The target is a ubiquitin-like protease family profile domain-containing protein from Bradyrhizobium.

Target sequence (residues unprefixed below): MADFLFLPVNDASATDLNRRGSHWSFLLVDRRVRGRLVAYHYDSVLGYNDRFAATIAERVGANLQDAPISQQRNEYDCGVFVVDGTRALVSRLAAGPQPDLNLRNLVVDRRAL

Starting antibody Fv (heavy chain H:, light chain L:, each numbered sequentially): VH: QVQLVQSGGGVVQPGRSLKLSCLASGYDATLYNANWVKQRPGRGLEWIGRIIEAKNELHYNQDFKDRFTISRDKSKNTLYLQMNSLRPEDTAVYYCARLRYMQLDDWGQGTLVTVSS VL: DIQMTQSPSTLSASVGDRVTITCKASENSDGFRSWYQQKPGKAPKLLIYGTSSLQTGVPSRFSGSGSGTDFTLTISSLQPDDFATYYCGQTDDDSTTFGQGTKVEVK

In silico complex, binder last:
Amino acid sequence: MADFLFLPVNDASATDLNRRGSHWSFLLVDRRVRGRLVAYHYDSVLGYNDRFAATIAERVGANLQDAPISQQRNEYDCGVFVVDGTRALVSRLAAGPQPDLNLRNLVVDRRAL
Amino acid sequence: QVQLVQSGGGVVQPGRSLKLSCLASGYDATLYNANWVKQRPGRGLEWIGRIIEAKNELHYNQDFKDRFTISRDKSKNTLYLQMNSLRPEDTAVYYCARLRYMQLDDWGQGTLVTVSS
Amino acid sequence: DIQMTQSPSTLSASVGDRVTITCKASENSDGFRSWYQQKPGKAPKLLIYGTSSLQTGVPSRFSGSGSGTDFTLTISSLQPDDFATYYCGQTDDDSTTFGQGTKVEVK
């Protein structure tokens, strides 16, 4: 069982197949303490996916916490924030047992795709 | 730490208008999604409405929709409640409250509005 | 339109008592459930979110539970600081609805 789980969060409706999501964020679920799951929500447009993140955290039985991440300035870079944020966190998790989960200084780079 | 600081209340005559303010201040004090809540003296809490800023949406309790308008000035990090055609039953304390993860996690101190001749 | 009904409206209790407040929604919904505490002259304070999760800084003597249309707030051993009015709430995308309140007062 993996100690950490990355879950994408999208505002798409599961019951309305004609509506596609317009915004992505993600959760990092820390499962290292059984019975005390914590879900960190990273949203580059704060407040946008609050309902969907809360729904997922409830379903997985995790305590939801807001996590710092740099904020996007346009309407289309949320995917880049998810990719670059995920890469940064995976790198930190690989480096040791007490990763820094703060992404407020995350620099996103579309050109380096 | 977020602090919601309210202003704009007072004593007004029936039929007049009043605009209430709610300033978000402190560390990481972006207001995001925010609500207004009414409480008459000795009564319970009554939700007026909210702005979902991330989605540019406004939602109102039907009882207030005709006379009350919620707006936001992003440059001042301030939420407003415009109250028109005020009546004696609008006498109440008005709270602003931040909505995060589907709960009202931070509340302003409240603003008293008294509507009286 | 969802209505939230709290029981009881007023509760007299002594320090050390176990206190239970119930809230019933008029219909089942996907709304998020919360409990708030309010003391005279003060703004409400969030205690419980997501039916059962404690807000930061809330003492462990507070707990929440429930399913379907019924949910409860429990104070396992009432303390002097707990005499206050308690409100349940339900929030969805379109609205927030509060119960009418339960005043917990000294017996």
């Amino acid at each position: 069982m993996a100690d950490f789980l990355f879950l994408p969060v999208n505002d798409a409706s599961a019951t309305d197949l004609n509506r596609r999501g317009s915004h992505w964020s993600f959760l990092l679920v820390d499962r290292r303490v059984r019975g005390r799951l914590v879900a960190y929500h990273y949203d580059s447009v704060l407040g946008y996916n609050d309902r969907f993140a809360a729904t997922i955290a409830e379903r997985v039985g995790a305590n939801l916490q807001d996590a710092p991440i740099s904020q996007q300035r346009n309407e289309y870079d949320c995917g880049v924030f998810v990719v670059d944020g995920t890469r940064a966190l995976v790198s930190r998790l690989a480096a040791g047992p007490q990763p820094d989960l703060n992404l407020r200084n995350l620099v996103v780079d579309r050109r380096a795709l | 730490q977020v602090q919601l600081v309210q202003s704009g209340g007072g004593v007004v005559q029936p039929g007049r208008s009043l605009k209430l303010s709610c300033l978000a201040s402190g560390y990481d004090a972006t207001l995001y999604n925010a609500n207004w809540v009414k409480q008459r003296p000795g009564r319970g809490l009554e939700w007026i409405g909210r702005i979902i800023e991330a989605k540019n949406e406004l939602h109102y309790n039907q009882d207030f929709k005709d006379r009350f308008t919620i707006s936001r000035d992003k440059s001042k990090n301030t939420l407003y409640l415009q109250m028109n055609s005020l009546r004696p039953e609008d006498t109440a304390v008005y709270y602003c409250a931040r909505l995060r993860y589907m709960q009202l996690d931070d509340w302003g101190q409240g603003t008293l509005v008294t509507v009286s001749s | 339109d969802i209505q939230m009904t709290q029981s009881p409206s007023t509760l007299s209790a002594s320090v050390g008592d176990r206190v239970t407040i119930t809230c019933k929604a008029s219909e089942n919904s996907d709304g998020f459930r919360s409990w708030y505490q309010q003391k005279p002259g003060k703004a409400p304070k969030l205690l419980i979110y997501g039916t059962s999760s404690l807000q930061t800084g809330v003492p462990s003597r507070f707990s929440g539970s429930g399913s379907g249309t019924d949910f409860t707030l429990t104070i396992s051993s009432l303390q002097p600081d707990d005499f206050a009015t308690y409100y349940c709430g339900q929030t969805d995308d379109d609205s927030t609805t509060f119960g009418q309140g339960t005043k917990v007062e000294v017996k």

All structures and outcomes here are computed predictions, and none has been confirmed by experiment.

Q: H:Tyr27 and H:Tyr32 in CDR-H1 make no lasting target contact, while L:Asp93 in CDR-L3 forms a salt bridge with Arg51. What does H:Y27F + H:Y32E + L:D93A do?

A: It is predicted to destabilize the complex severely, leaving no reliable pose. Alanine cannot pair with Arg51, a plausible cost, though any of the replacements could contribute. The starting design remains the current lead.

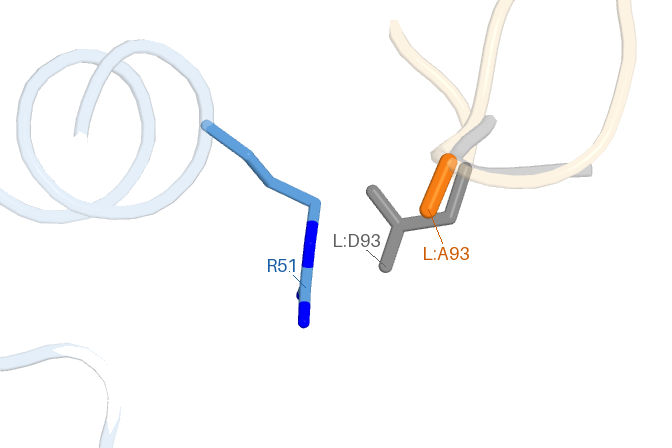
L:D93A near Arg51, overlaid on the earlier pose, with the old side chain gray, the new one orange and target residues blue. The close-ups each come from a single predicted structure, whose polar contacts are dashed; the text follows the consensus of the predictions, so the two can differ.

Q: Like H:Tyr32, H:Asp28 has no steady partner on the target. How does H:D28Q + H:Y32T fare?

A: The modelled interface improves, and this becomes the current lead. H:Gln28 rests against Pro68, H:Thr32 grazes Leu46, and H:Tyr27 now hydrogen-bonds to Arg104. A longer, neutral side chain at 28 and a smaller one at 32 may together seat the loop better.

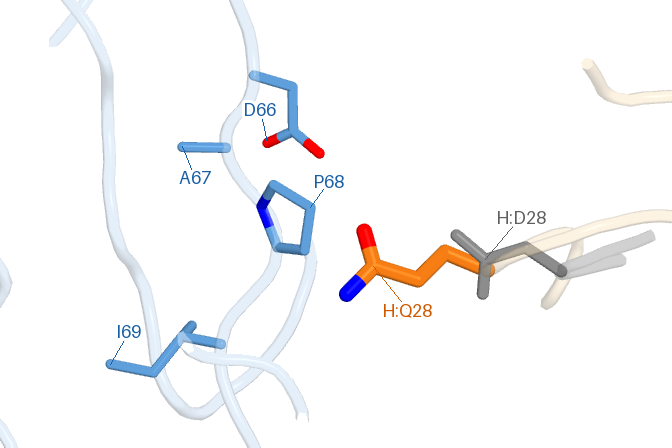
H:D28Q beside Asp66, Pro68 and Ile69.

Q: H:Thr32 grazes Leu46, and H:Ala54 and H:Lys55 in CDR-H2 lie against Tyr48. What follows from H:T32R + H:A54W + H:K55E?

A: The step is predicted to be highly damaging and is dropped. With no trustworthy pose there are no new contacts to read, although crowding by arginine and tryptophan is one possibility.

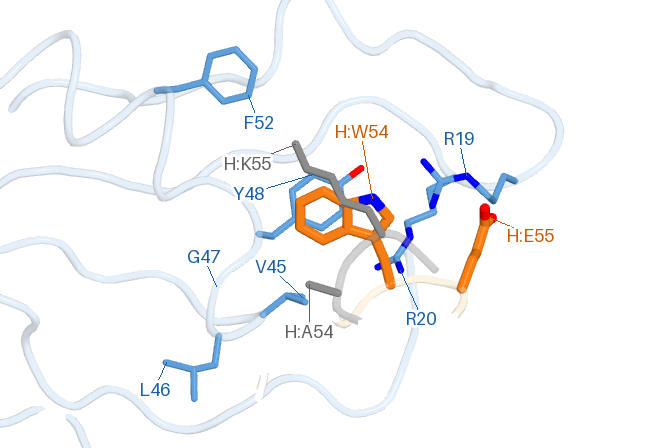
H:A54W + H:K55E overlaid on the earlier pose, near Leu46, Gly47 and Tyr48.

Q: L:Gly50 in CDR-L2 only brushes Glu58. What is the effect of L:G50A?

A: It is predicted to be tolerated, with no real gain, so the current lead stands. Alanine brushes Glu58 just as lightly, suggesting that the added methyl finds little to engage.

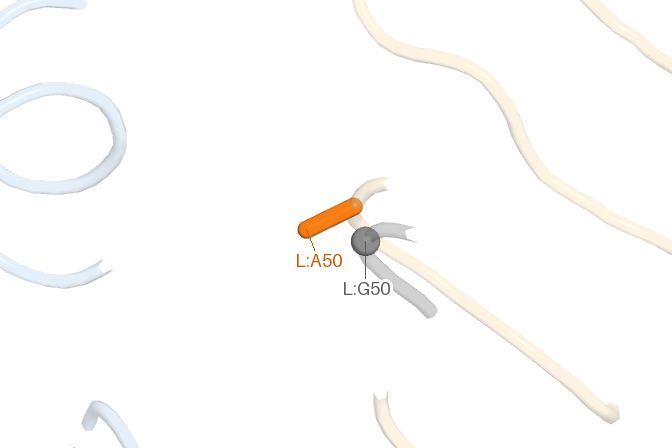
L:G50A, with no target residue close enough to show.

Q: H:Leu104 in CDR-H3 has no steady target contact. What happens with H:L104F?

A: This replacement is predicted to stabilize the complex and is kept. The phenylalanine also stays off the target, but H:Gln28, H:Thr32 and H:Arg100 now close around Leu46. Hydrogen bonds from H:Tyr27 to Arg104 and from H:Asn33 to the Gly47 backbone are lost. The benefit is probably indirect, with the ring repositioning nearby loops.

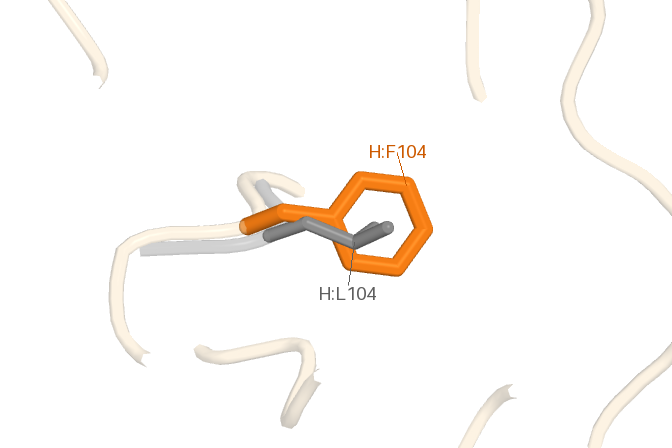
H:L104F, with no target residue in range.

Q: H:Tyr101 sits among His41, Asp50, Ala53, Leu64 and Asp66, hydrogen-bonding to His41, Asp66 and, through its backbone, Asp50. H:Gln103 has no steady contact, and framework residue L:Tyr49 bonds to the Leu64 backbone. How does H:Y101H + H:Q103R + L:Y49H compare?

A: It outperforms the current lead in silico and takes its place. H:His101 keeps the His41 and backbone bonds, while its side chain bonds to Asp50 instead of Asp66. H:Arg103 reaches the Leu64 backbone. L:His49 bonds to Asn63 and leans on Leu64, and L:Ser53 and L:Leu54 also engage Asn63. This wider polar network along the target strand may explain the gain, though the step cannot apportion credit.

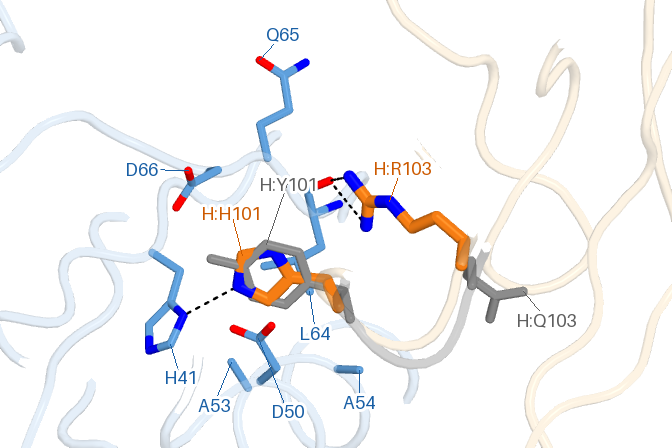
H:Y101H + H:Q103R among His41, Asp50, Leu64 and Asp66.

Q: H:Thr30 skims Leu46, and H:Thr32 rests on it. What comes of H:T30I + H:T32Y?

A: The modelled interface deteriorates, and neither replacement is kept. Both new side chains contact Leu46, and the tyrosine also reaches Gly47, but H:Gln28 loses Leu46 and Gln71. The added bulk may displace a useful neighbor.

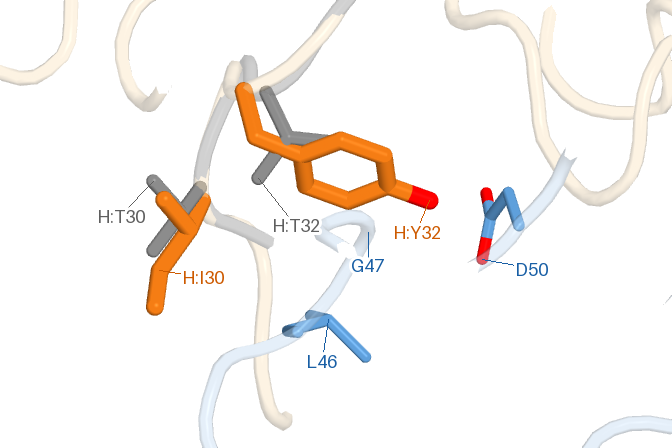
H:T30I + H:T32Y near Leu46, Gly47 and Asp50.

Q: H:Thr32 contacts Leu46, H:Arg98 in CDR-H3 grazes it, and H:Met102 covers Arg51 and Ala54 on a target helix. What about H:T32I + H:R98F + H:M102W?

A: The variant underperforms badly in silico and is discarded. H:Ile32 keeps Leu46, H:Phe98 has no steady partner, and H:Trp102 adds Asp50. However, the pose shifts, separating H:Tyr27 from Pro68 and H:Gln28 from Leu46 and its Ile69 backbone bond. The larger hydrophobic groups may not fit the previous arrangement.

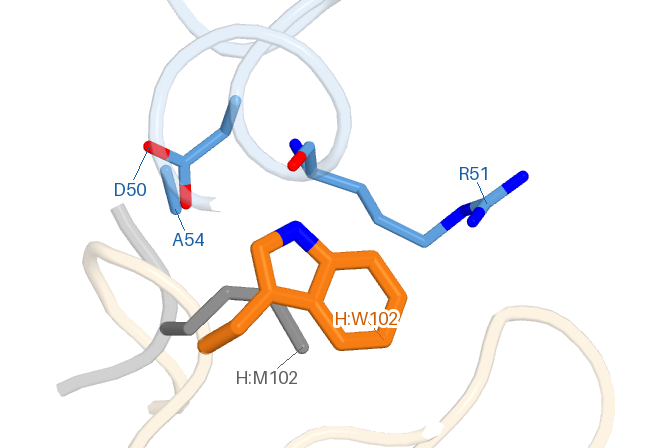
H:M102W against Asp50, Arg51 and Ala54.

Q: The H:His101 side chain hydrogen-bonds to His41 and Asp50. What does the reversion H:H101Y do on its own?

A: It is predicted to destabilize the complex, so histidine stays. Tyrosine regains Ala53 and the Asp66 bond but gives up the side-chain bond to Asp50, and CDR-H1 loses contacts with Leu46, Pro68 and Ile69. The smaller ring seems to suit this polar site better in the current lead.

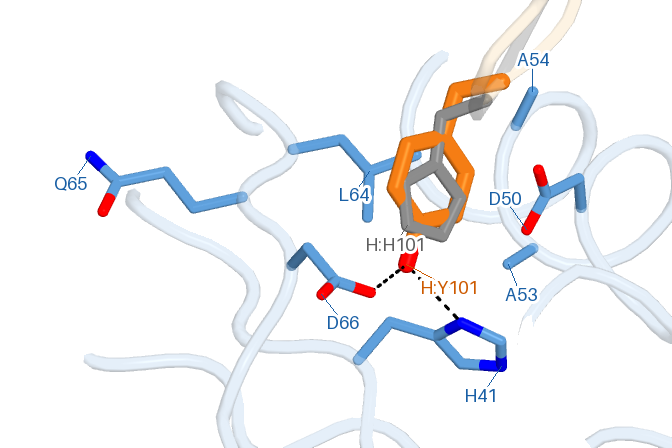
H:H101Y among His41, Asp50, Ala53 and Asp66.

Q: H:Tyr27 lies against Pro68 and Arg104, and H:Thr32 against Leu46. What results from H:Y27L + H:T32D?

A: The modelled interface deteriorates sharply, and the current lead is retained. H:Leu27 makes no lasting contact, and H:Gln28 loses its partners. H:Asp32 still touches Leu46 but brings a negative charge close to Asp50. Both that repulsion and the missing aromatic ring are plausible causes.

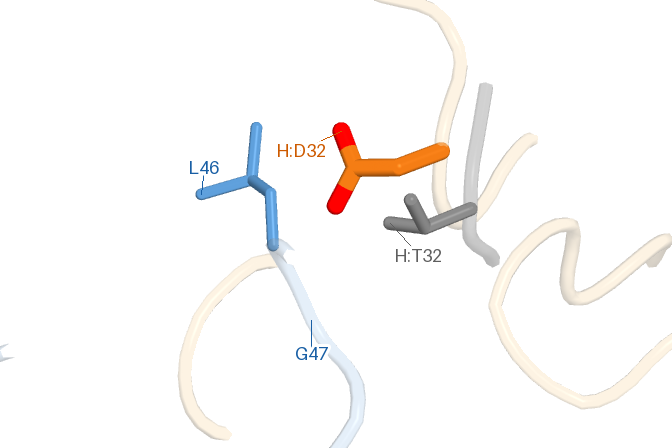
H:T32D beside Leu46 and Gly47.

Q: H:Thr30 skims Leu46. In CDR-L2, L:Ser53 touches Asn63 and the L:Leu54 backbone bonds to it. How does H:T30L + L:S53T + L:L54Y perform?

A: The predicted effect is neutral, and nothing is carried forward. H:Leu30 still only skims Leu46, L:Thr53 brushes Gly35, and L:Tyr54 meets Arg36 and Val38. L:Gln55 and L:Thr56 take over bonding to Asn63, so the loop appears to trade one set of contacts for a comparable one.

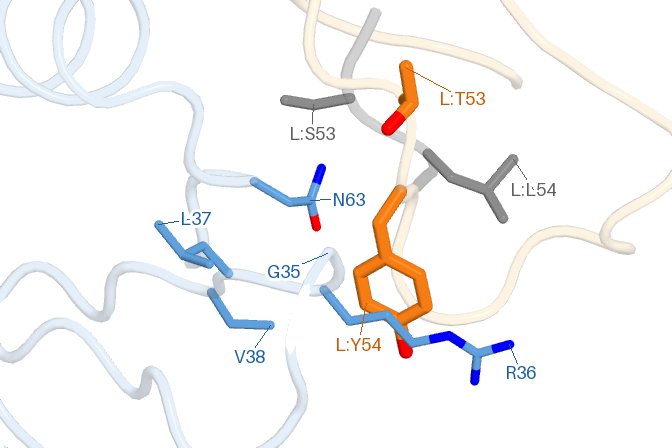
L:S53T + L:L54Y near Gly35, Arg36, Val38 and Asn63, with the old binder overlaid on the new pose.

Q: H:Tyr27 contacts Pro68 and Arg104, L:His49 engages Asn63 and Leu64, and L:Leu54 has its backbone bond to Asn63. What does H:Y27F + L:H49N + L:L54I bring?

A: It underperforms in silico and is set aside. H:Phe27 and L:Ile54 preserve the old contacts, but L:Asn49 loses the Asn63 bond and scarcely reaches Leu64. H:Gln28 also lets go of Ile69 and Gln71. Either loss could account for the decline.

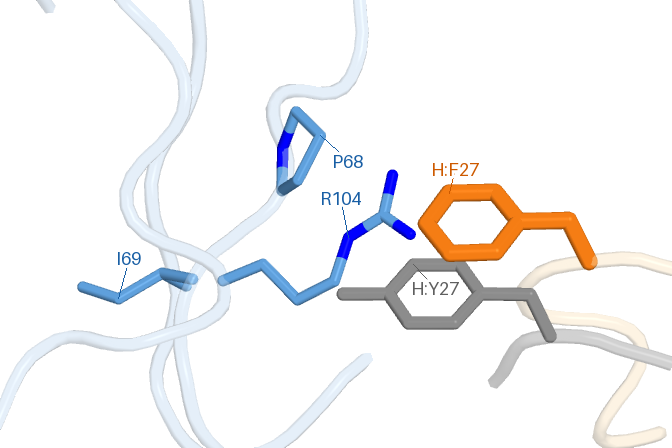
H:Y27F beside Pro68, Ile69 and Arg104.

Q: H:Arg103 bonds to the Leu64 backbone, next to where L:His49 holds Asn63 and Leu64. What is the outcome of H:R103L + L:H49K?

A: A large destabilization is predicted, and the current lead is unchanged. H:Leu103, whose side chain cannot hydrogen-bond, loses contact, and L:Lys49 merely brushes Asn63. The pose shifts, loosening CDR-H1 and bringing H:Lys55 near the similarly charged Arg19. The original pair probably anchors the antibody to this strand.

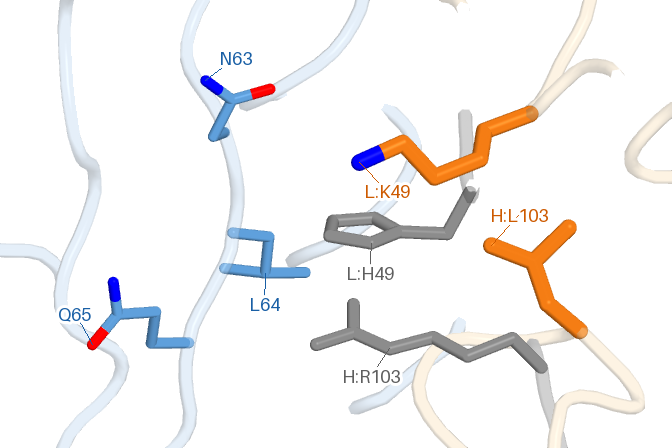
H:R103L + L:H49K near Asn63, Leu64 and Gln65.

Q: L:Leu54 bonds to Asn63 through its backbone. How does L:L54N fare alone?

A: It makes no appreciable difference in silico, so leucine stays. The bond persists, as it does with isoleucine, which fits a contact that depends little on the side chain.

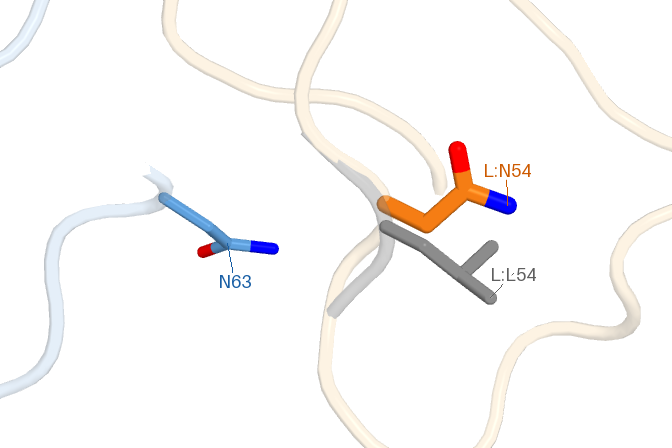
L:L54N next to Asn63.

Q: H:Gln28 touches Leu46 and Gln71 and bonds to the Ile69 backbone. L:His49 engages Asn63 and Leu64, while L:Gln55 has no steady partner. What happens with H:Q28D + L:H49Y + L:Q55H?

A: The step is predicted to be very damaging and is not kept. Neither H:Asp28 nor L:His55 holds the target, L:Tyr49 only grazes Asn63 and Leu64, and L:Ser53 and L:Leu54 lose Asn63. Weakening both the CDR-H1 and light-chain contacts at once likely explains the drop.

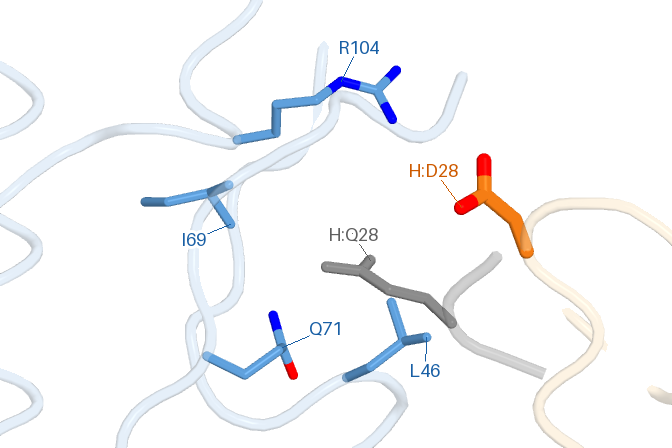
H:Q28D near Leu46, Ile69, Gln71 and Arg104.

The best design overall carries H:D28Q + H:Y32T + H:Y101H + H:Q103R + H:L104F + L:Y49H. It far outperforms the start in silico, with a confidently modelled interface.

Final sequence: VH: QVQLVQSGGGVVQPGRSLKLSCLASGYQATLTNANWVKQRPGRGLEWIGRIIEAKNELHYNQDFKDRFTISRDKSKNTLYLQMNSLRPEDTAVYYCARLRHMRFDDWGQGTLVTVSS VL: DIQMTQSPSTLSASVGDRVTITCKASENSDGFRSWYQQKPGKAPKLLIHGTSSLQTGVPSRFSGSGSGTDFTLTISSLQPDDFATYYCGQTDDDSTTFGQGTKVEVK

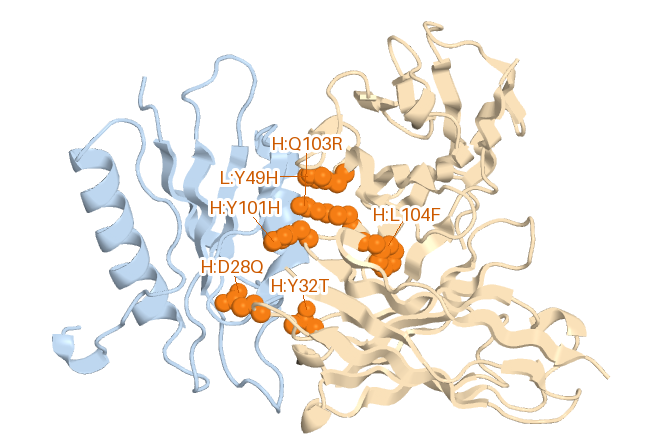
The final complex, with the target pale blue, the binder pale orange and side chains that differ from the start as orange spheres.

The predictions favor a polar center, with histidine at H:101 between His41 and Asp50 and H:Arg100 forming salt bridges with Asp50 and Asp66. Phenylalanine at H:104 appears to help without touching the target. These choices at 101 and 104 are supported by single replacements, whereas most other preferences are inferred from combined steps.

Along Asn63 and Leu64, the predictions favor a long hydrogen-bond donor at H:103 and histidine at L:49, while L:50 and L:54 allow some variation. The surface spanning Leu46, Pro68 and Ile69 seems to suit an aromatic ring at H:27, glutamine at H:28 and a small, neutral threonine at H:32. On the helical side, H:Ala54 meets Tyr48, H:Met102 and L:Phe32 cover the target's Ala54, and L:Asp93 pairs with Arg51.

The modelled results argue against charge or added bulk at H:32, tryptophan at H:54 or H:102, and removing the polar partners of Arg51, Asn63 and Leu64.